Designing a minibinder for the UPF0122 protein GMA11_08655

How can a small helical protein cover a surface that is partly oily and partly polar? This site on GMA11_08655, a UPF0122 protein from Lactobacillales, mixes leucine, valine and tyrosine with a histidine, an arginine and a stretch of loop backbone. Burying nonpolar groups is generally favorable, but polar groups stripped of their water need new partners.

Target sequence: MEMEKTAYMSMLYDFYGGLLTAKQKEYLELYYEQDLSLSEISEELNVSRQAVYDNIKRSEQILAHYESVLRLIEQYAVNEKHLKVLQEYVRTHYQEDAVLHRLVQEIGNGEDK

Starting binder: SEEEERDARIREIFRKLREAAENAKSVEEVKRAVDAAARELAEFPEVSEEIVEILLILISQIIKRALRLGGRAGLQEVIDVFQKNERIFLARA

Computed backbone of the complex, before any changes:
């Protein structure tokens, strides 16, 4: 759970972090990116451990709420799954088609520009 | 009463935001609705936790509409408007 939760939180932050305040982002970055304990964050920011815990939990709830409505992570995961199947099919059946490999690679980079 | 008048004004602001979330036809309409709501909500510096929860729901619906209208670019334009009005929309959550 902690291993998948940290990776999942990184994705939530990448998609929805713009909808958090600067202070909420600071708490999450200290906790998830810098791996500080609640006590270490409490000392760093000079706030109670409870305030640190409450802020982090509320921020997690807000990010989860946005995903429950927008499902950007879910869509990304579905698209990645389908793209991997397509890439394998092209690799095994169309090895000599450089144009097709390039087009599939461009889809995998996630941008039409 | 004064409290009833305040609540009626807040509900009208929320109604307009919900209408934009449901019916806006361009990202620009969404951005204008958010900006207008920010100016109106600034008149109410303190709101209940119930109002904060409703506001979070409305923000998510507005963001969803922006995504439908303009994709990831449209979404980002509306996120920028919410960030510009962080004190009104984001800091209360």
């Amino acid at each position: 759970m902690e291993m998948e939760k940290t990776a999942y939180m990184s994705m939530l932050y990448d998609f929805y972090g713009g909808l958090l305040t600067a202070k909420q982002k600071e708490y999450l970055e200290l906790y998830y990116e810098q791996d500080l304990s609640l006590s270490e964050i409490s000392e760093e920011l000079n706030v109670s451990r409870q305030a640190v815990y409450d802020n982090i939990k509320r921020s997690e709830q807000i990010l989860a709420h946005y995903e429950s409505v927008l499902r950007l992570i879910e869509q990304y995961a579905v698209n990645e799954k389908h793209l991997k199947v397509l890439q394998e099919y092209v690799r095994t059946h169309y090895q000599e088609d450089a144009v097709l490999h390039r087009l599939v690679q461009e889809i995998g980079n996630g941008e039409d520009k | 009463s004064e409290e009833e008048e305040r609540d009626a004004r807040i509900r009208e602001i929320f109604r307009k935001l919900r209408e934009a979330a449901e019916n806006a036809k361009s990202v620009e309409e969404v951005k204008r609705a958010v900006d207008a709501a920010a100016r109106e909500l600034a008149e109410f510096p303190e709101v209940s936790e119930e109002i904060v929860e409703i506001l979070l729901i409305l923000i998510s619906q507005i963001i969803k509409r922006a995504l439908r209208l303009g994709g990831r670019a449209g979404l980002q334009e509306v996120i920028d408007v919410f960030q510009k009005n962080e004190r009104i929309f984001l800091a209360r959550a």

All structures and binding effects here are computed from predicted models of the complex, and none is measured. At the start, the binder's third helix lies along the target's helical stretch from Arg58 to Leu70, while its fourth helix covers the target loop from Gly18 to Thr21. Each mutant is made from and compared with the parent, the best design so far.

What happens with methionine in place of Leu90, in the binder's fourth helix?

Prediction: The modelled interaction gets much weaker. Leu90 rests against target Leu19, and the mutant cannot be placed reliably on the target. Both side chains are nonpolar, so leucine's branched, less flexible shape may be what matters.

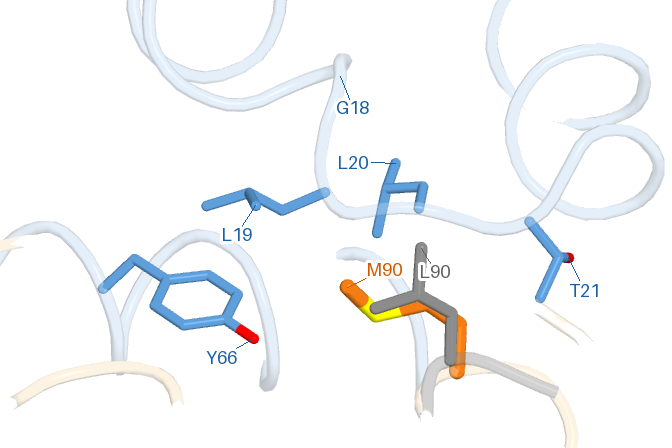
Methionine (orange) in place of Leu90 (gray), with target residues including Leu19 and Leu20 in blue. Only one of the repeated predictions is pictured each time, with dashes for its possible hydrogen bonds; the text goes by what most predictions agree on, which may be fewer bonds.

How does valine in place of Glu53, in the third helix, affect the binder?

Prediction: It is expected to reduce affinity. Glu53 forms a salt bridge with target Arg58, which a short, uncharged valine cannot supply. That is the likely cost, although the mutant's binding geometry is uncertain.

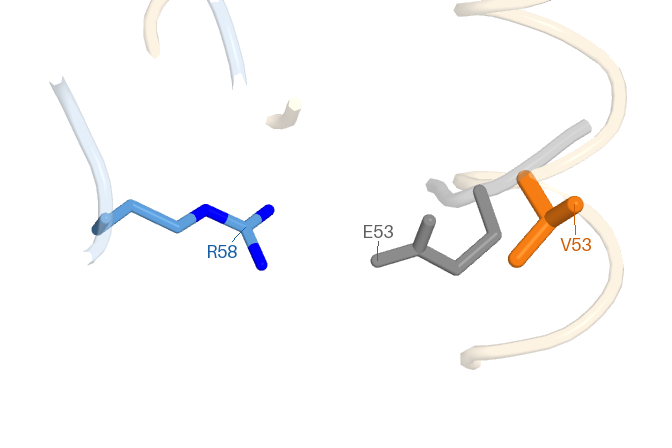
Valine in place of Glu53, with target Arg58.

What follows from histidine in place of Ser60, farther along the same helix?

Prediction: This is a large predicted loss. Ser60 hydrogen-bonds to target His65 and nestles against His65, Tyr66 and Val69. No dependable arrangement emerges with histidine, whose ring probably needs more room than these neighbors leave.

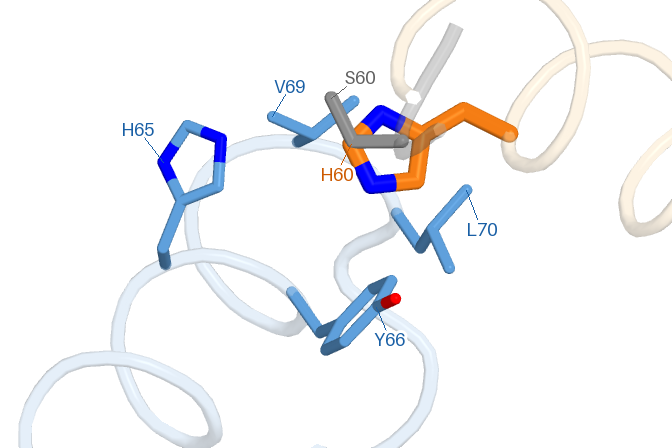
Histidine in place of Ser60, with target His65, Tyr66, Val69 and Leu70.

How does the binder fare with aspartate in place of Phe82, in its fourth helix?

Prediction: Predicted binding is far weaker. The phenyl ring lies against target Leu19, whereas the mutant's contacts cannot be assigned with confidence. A carboxylate is costly to remove from water and presumably makes a poor partner for leucine.

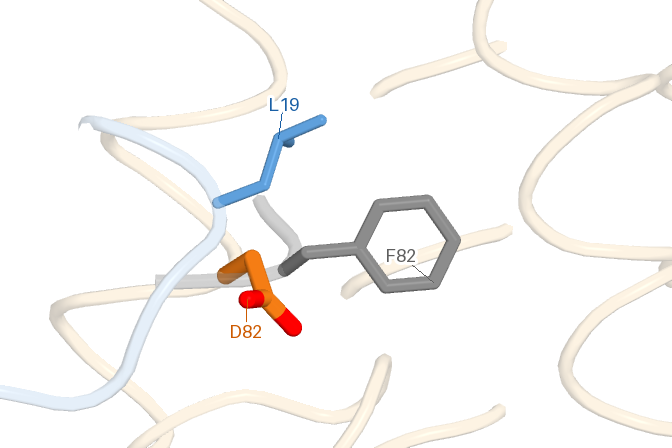
Aspartate in place of Phe82, with target Leu19.

What is the effect of phenylalanine in place of Ile63, in the binder's third helix?

Prediction: It is expected to reduce affinity sharply. Ile63 touches target Leu19 and Leu70, spanning loop and helix. The mutant has no well-defined placement, perhaps because a rigid ring does not fit that space.

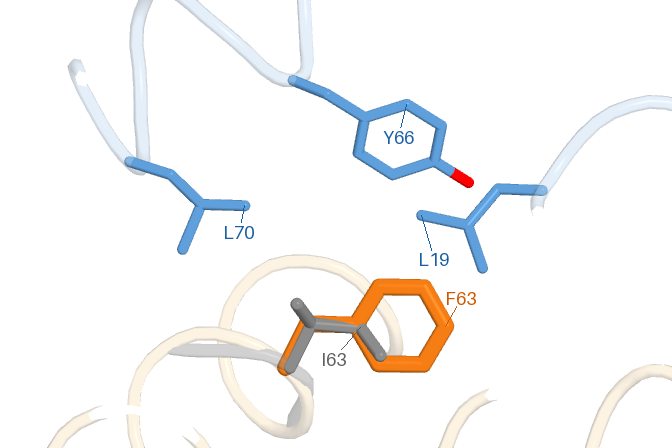
Phenylalanine in place of Ile63, overlaid on the parent's pose with target Leu19, Tyr66 and Leu70.

What about alanine in place of the binder's Ser60?

Prediction: The modelled interaction gets stronger. Alanine gives up the hydrogen bond to target His65 but still sits against His65, Tyr66 and Val69. Together with the histidine result, this suggests a tight space where a hydroxyl does not repay the cost of burial. This mutant becomes the parent.

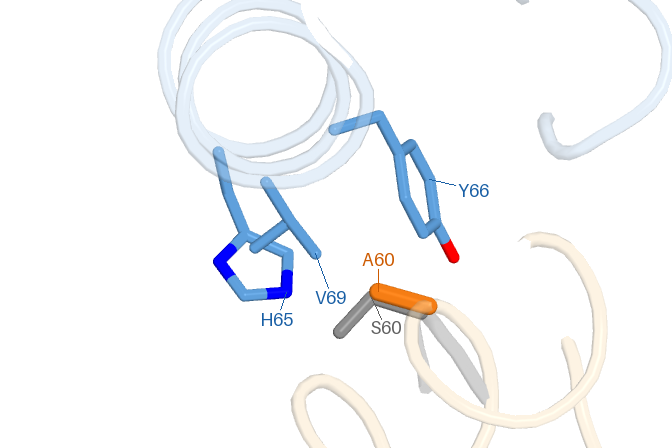
Alanine in place of Ser60, with target His65, Tyr66 and Val69.

With Ala60 now in the binder, what does phenylalanine in place of Ile63 do?

Prediction: Again there is a large predicted loss. Isoleucine's contacts with target Leu19 and Leu70 give way to an uncertain complex. Trimming the side chain a helical turn away apparently makes no room for the ring.

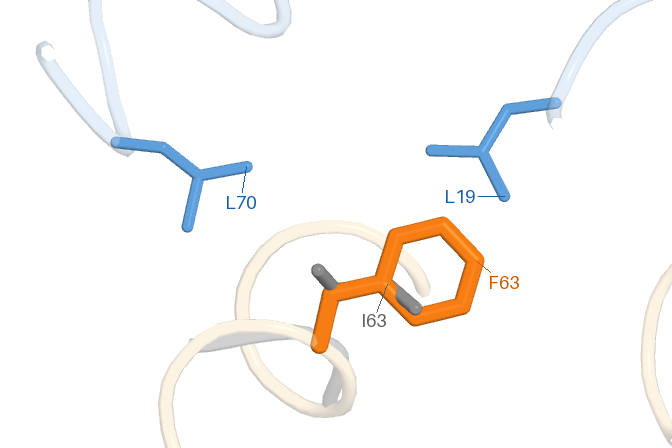
Phenylalanine in place of Ile63, overlaid on the parent's pose with target Leu19 and Leu70.

How does methionine in place of Gln83, in the binder's fourth helix, compare?

Prediction: Predicted binding is much weaker. Gln83 lies against target Gly18 and hydrogen-bonds to its backbone. Methionine has similar reach but lacks the amide, a plausible reason that the mutant finds no convincing position on the target.

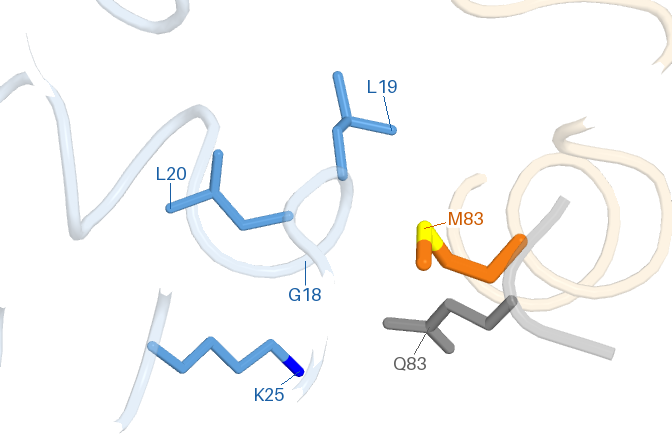
Methionine in place of Gln83, with target Gly18, Leu19, Leu20 and Lys25.

What comes of tryptophan in place of the binder's Phe82?

Prediction: The modelled interaction gets far weaker. In this parent Phe82 only grazes target Leu19, and the mutant's geometry is unreliable, so the contacts explain little. The larger ring may crowd the interface or the binder's own helices.

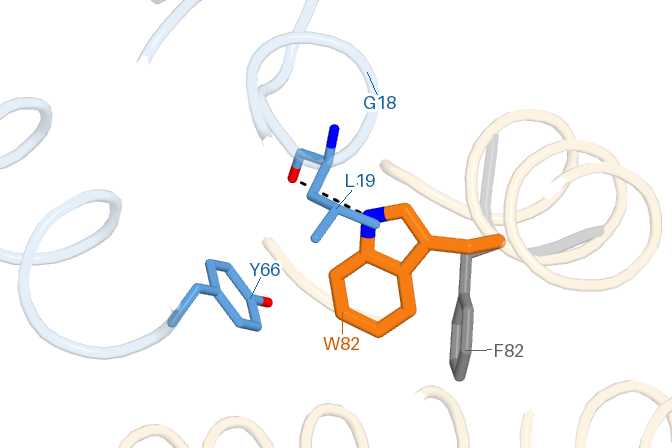
Tryptophan in place of Phe82, with target Gly18, Leu19 and Tyr66.

What if the binder has threonine in place of Gln83?

Prediction: The result is a predicted loss. Threonine keeps a hydrogen bond to the backbone of target Gly18 but loses glutamine's packing there. Since methionine fares worse still, the position seems to need a polar group first and sufficient length second.

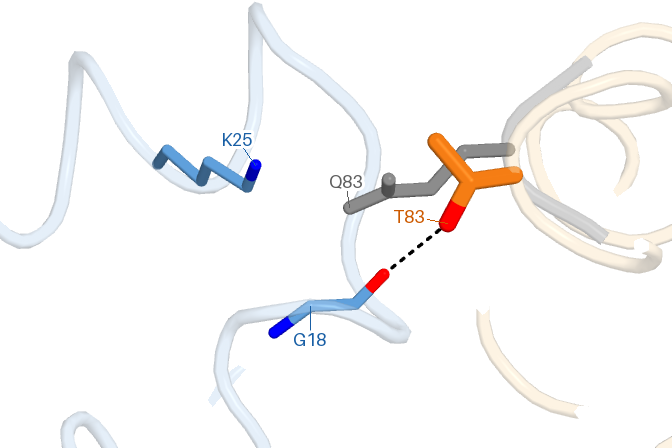
Threonine in place of Gln83, with target Gly18 and Lys25.

How does the binder respond to methionine in place of Ile63?

Prediction: Predicted binding is about the same. Methionine keeps the contacts with target Leu19 and Leu70 and also reaches Tyr66. Its flexible chain may adapt where phenylalanine cannot, but the added contact brings no clear benefit, and the parent keeps isoleucine.

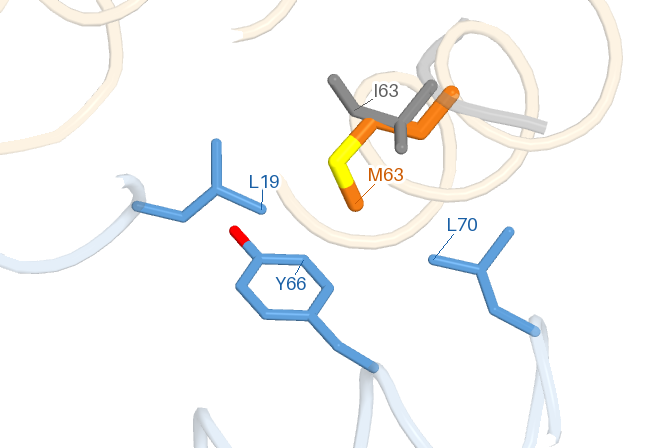
Methionine in place of Ile63, with target Leu19, Tyr66 and Leu70.

What happens with aspartate in place of Ile57, in the binder's third helix?

Prediction: This substitution is expected to enhance affinity. Isoleucine scarcely reaches target His65, whereas aspartate lies against it and forms a hydrogen bond. Nearby, binder Leu56 loses its backbone hydrogen bond to His65 and gains packing against target Tyr66. A carboxylate seems the better partner for the polar histidine ring, and Asp57 joins Ala60 in the parent.

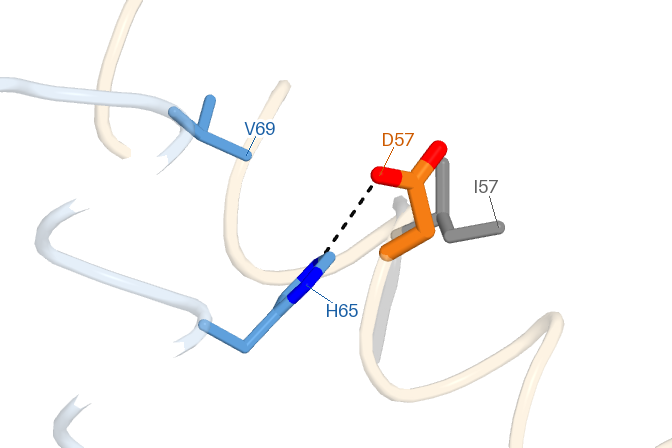
Aspartate in place of Ile57, with target His65 and Val69.

What does phenylalanine in place of Leu56, the adjacent binder residue, do?

Prediction: The modelled interaction gets weaker. Leucine touches target Ile62, His65 and Tyr66, but phenylalanine retains only Ile62. Binder Asp57 also loses its hydrogen bond to His65, suggesting that the ring disturbs the local fit.

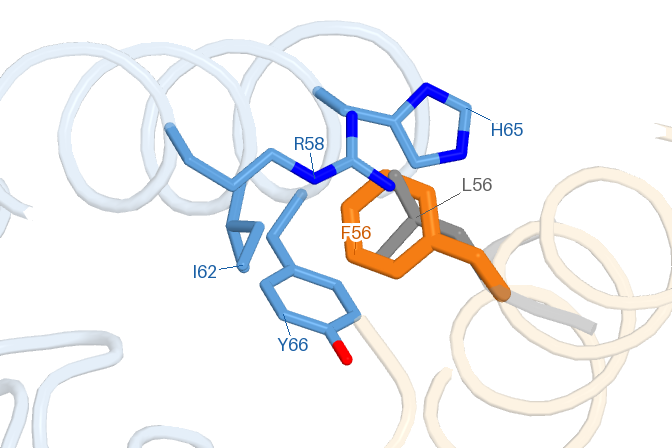
Phenylalanine in place of Leu56, with target Arg58, Ile62, His65 and Tyr66.

How does tyrosine in place of the binder's Leu90 fare?

Prediction: It is expected to reduce affinity. Tyrosine keeps the contact with target Leu19, adds Leu20 and hydrogen-bonds to the Gly18 backbone, but binder Phe82 loses its packing against Leu19. The new contacts may not compensate for unsettling a neighbor.

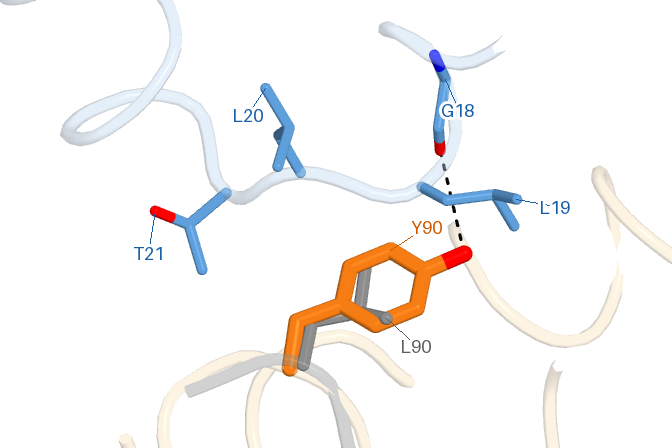
Tyrosine in place of Leu90, with target Gly18, Leu19, Leu20 and Thr21.

What follows from alanine in place of the binder's Ile63?

Prediction: This is a predicted gain. Alanine lets go of target Leu19 but still touches Leu70. Meanwhile, binder Lys64 gains contact with target Val69, and binder Leu67 with target Leu72. A smaller side chain may let this end of the helix settle closer. Ala63 is carried forward with Asp57 and Ala60.

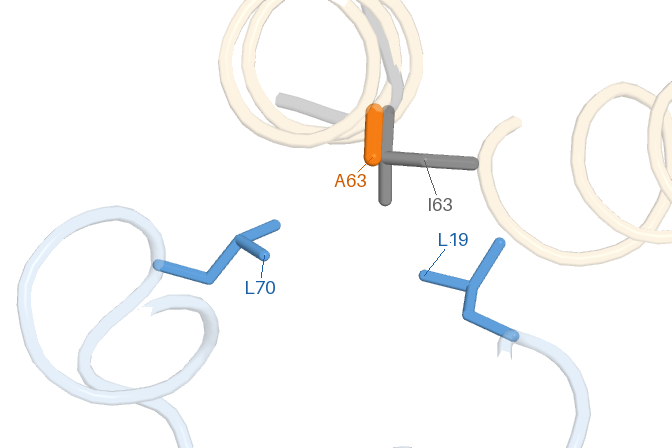
Alanine in place of Ile63, with target Leu19 and Leu70.

What is the effect of leucine in place of the binder's Asp57?

Prediction: Predicted binding is weaker. Leucine only brushes target His65, losing aspartate's hydrogen bond and packing. His65 regains a hydrogen bond from the backbone of binder Leu56 and contact with binder Ala60, apparently without making up the difference. As with isoleucine, a nonpolar chain seems less suitable here.

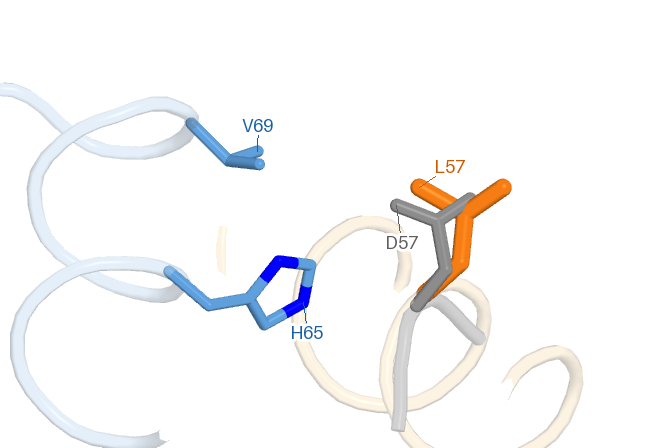
Leucine in place of Asp57, with target His65 and Val69.

How does phenylalanine in place of Leu67, late in the binder's third helix, compare?

Prediction: The modelled interaction is essentially unchanged in strength. Leucine touches target Leu70 and Leu72, while phenylalanine keeps only Leu72. Binder Lys64 gains a hydrogen bond to the backbone of target Val69, which may offset the loss. The parent retains leucine.

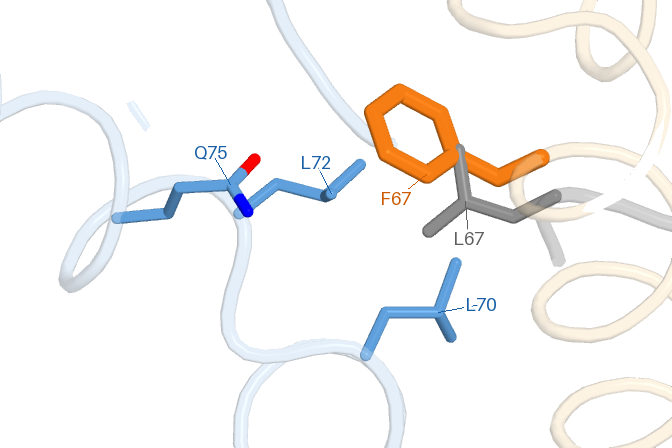
Phenylalanine in place of Leu67, with target Leu70, Leu72 and Gln75.

What if the binder has tryptophan in place of Ala63?

Prediction: A large predicted loss follows. Tryptophan reaches target Tyr16 and Leu19 as well as Leu70, and binder Ile59 also gains contact with Leu19. However, binder Leu56 loses target Ile62, and binder Asp57 loses both its hydrogen bond and its packing with target His65. The bulky ring probably levers the helix away.

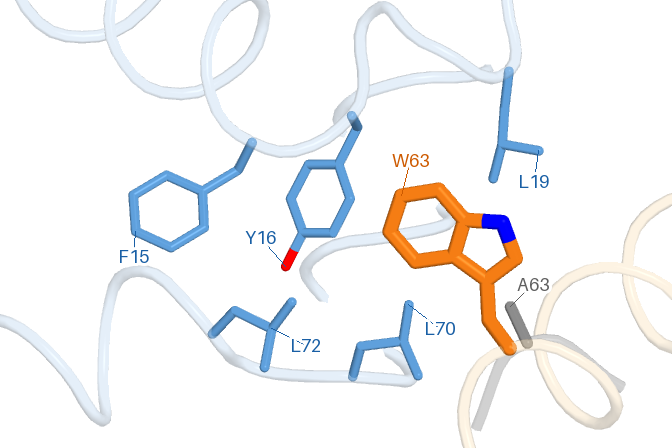
Tryptophan in place of Ala63, with target residues including Tyr16, Leu19 and Leu70.

What comes of alanine in place of the binder's Phe82?

Prediction: Predicted binding is weaker. Phenylalanine covers part of target Leu19, which a methyl group hardly reaches. With aspartate and tryptophan also disfavored, the position seems to suit a nonpolar side chain of about phenylalanine's size.

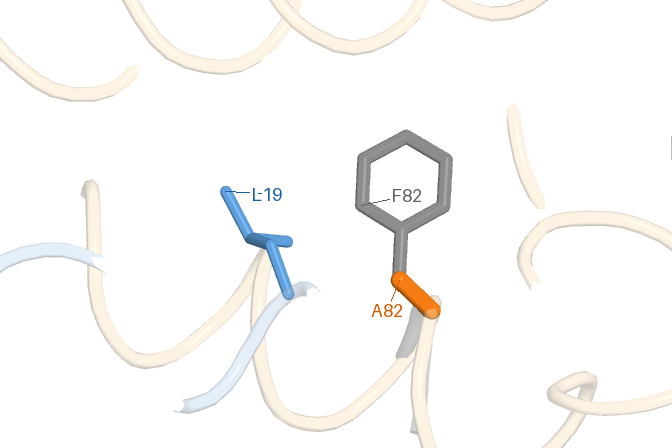
Alanine in place of Phe82, with target Leu19.

The best design overall has aspartate in place of Ile57 and alanine in place of both Ser60 and Ile63. Its predicted binding is far stronger than that of the starting binder, and its interface is modelled with confidence.

Final binder: SEEEERDARIREIFRKLREAAENAKSVEEVKRAVDAAARELAEFPEVSEEIVEILLDLIAQIAKRALRLGGRAGLQEVIDVFQKNERIFLARA

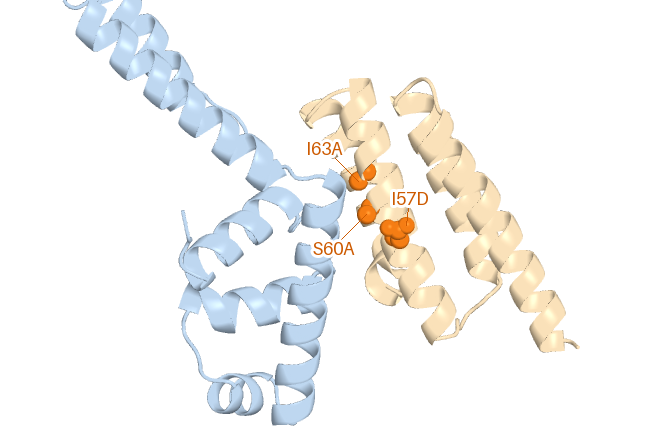
The final complex, with the target pale blue, the binder pale orange and the substituted side chains Asp57, Ala60 and Ala63 as orange spheres.

Along the binder's third helix, the predictions favor carboxylates facing the target's polar side chains: Glu53 for target Arg58 and Asp57 for target His65. Between them, binder Leu56 fits against target Ile62, His65 and Tyr66. Alanine is preferred at binder positions 60 and 63, probably because it lets the helix lie close, with Lys64 and Leu67 together reaching target Val69, Leu70 and Leu72. Binder position 67 accepts leucine or phenylalanine.

On the fourth helix, the predictions favor Phe82 and Leu90 against target Leu19, and the long, polar Gln83 at the backbone of target Gly18. They argue against aromatic rings at binder positions 56, 60, 63 and 90, nonpolar replacements at 53, 57 and 83, and a charged, tiny or oversized side chain at 82. Across this site, they favor side chains that preserve their neighbors' fit over larger ones that simply touch more of the target.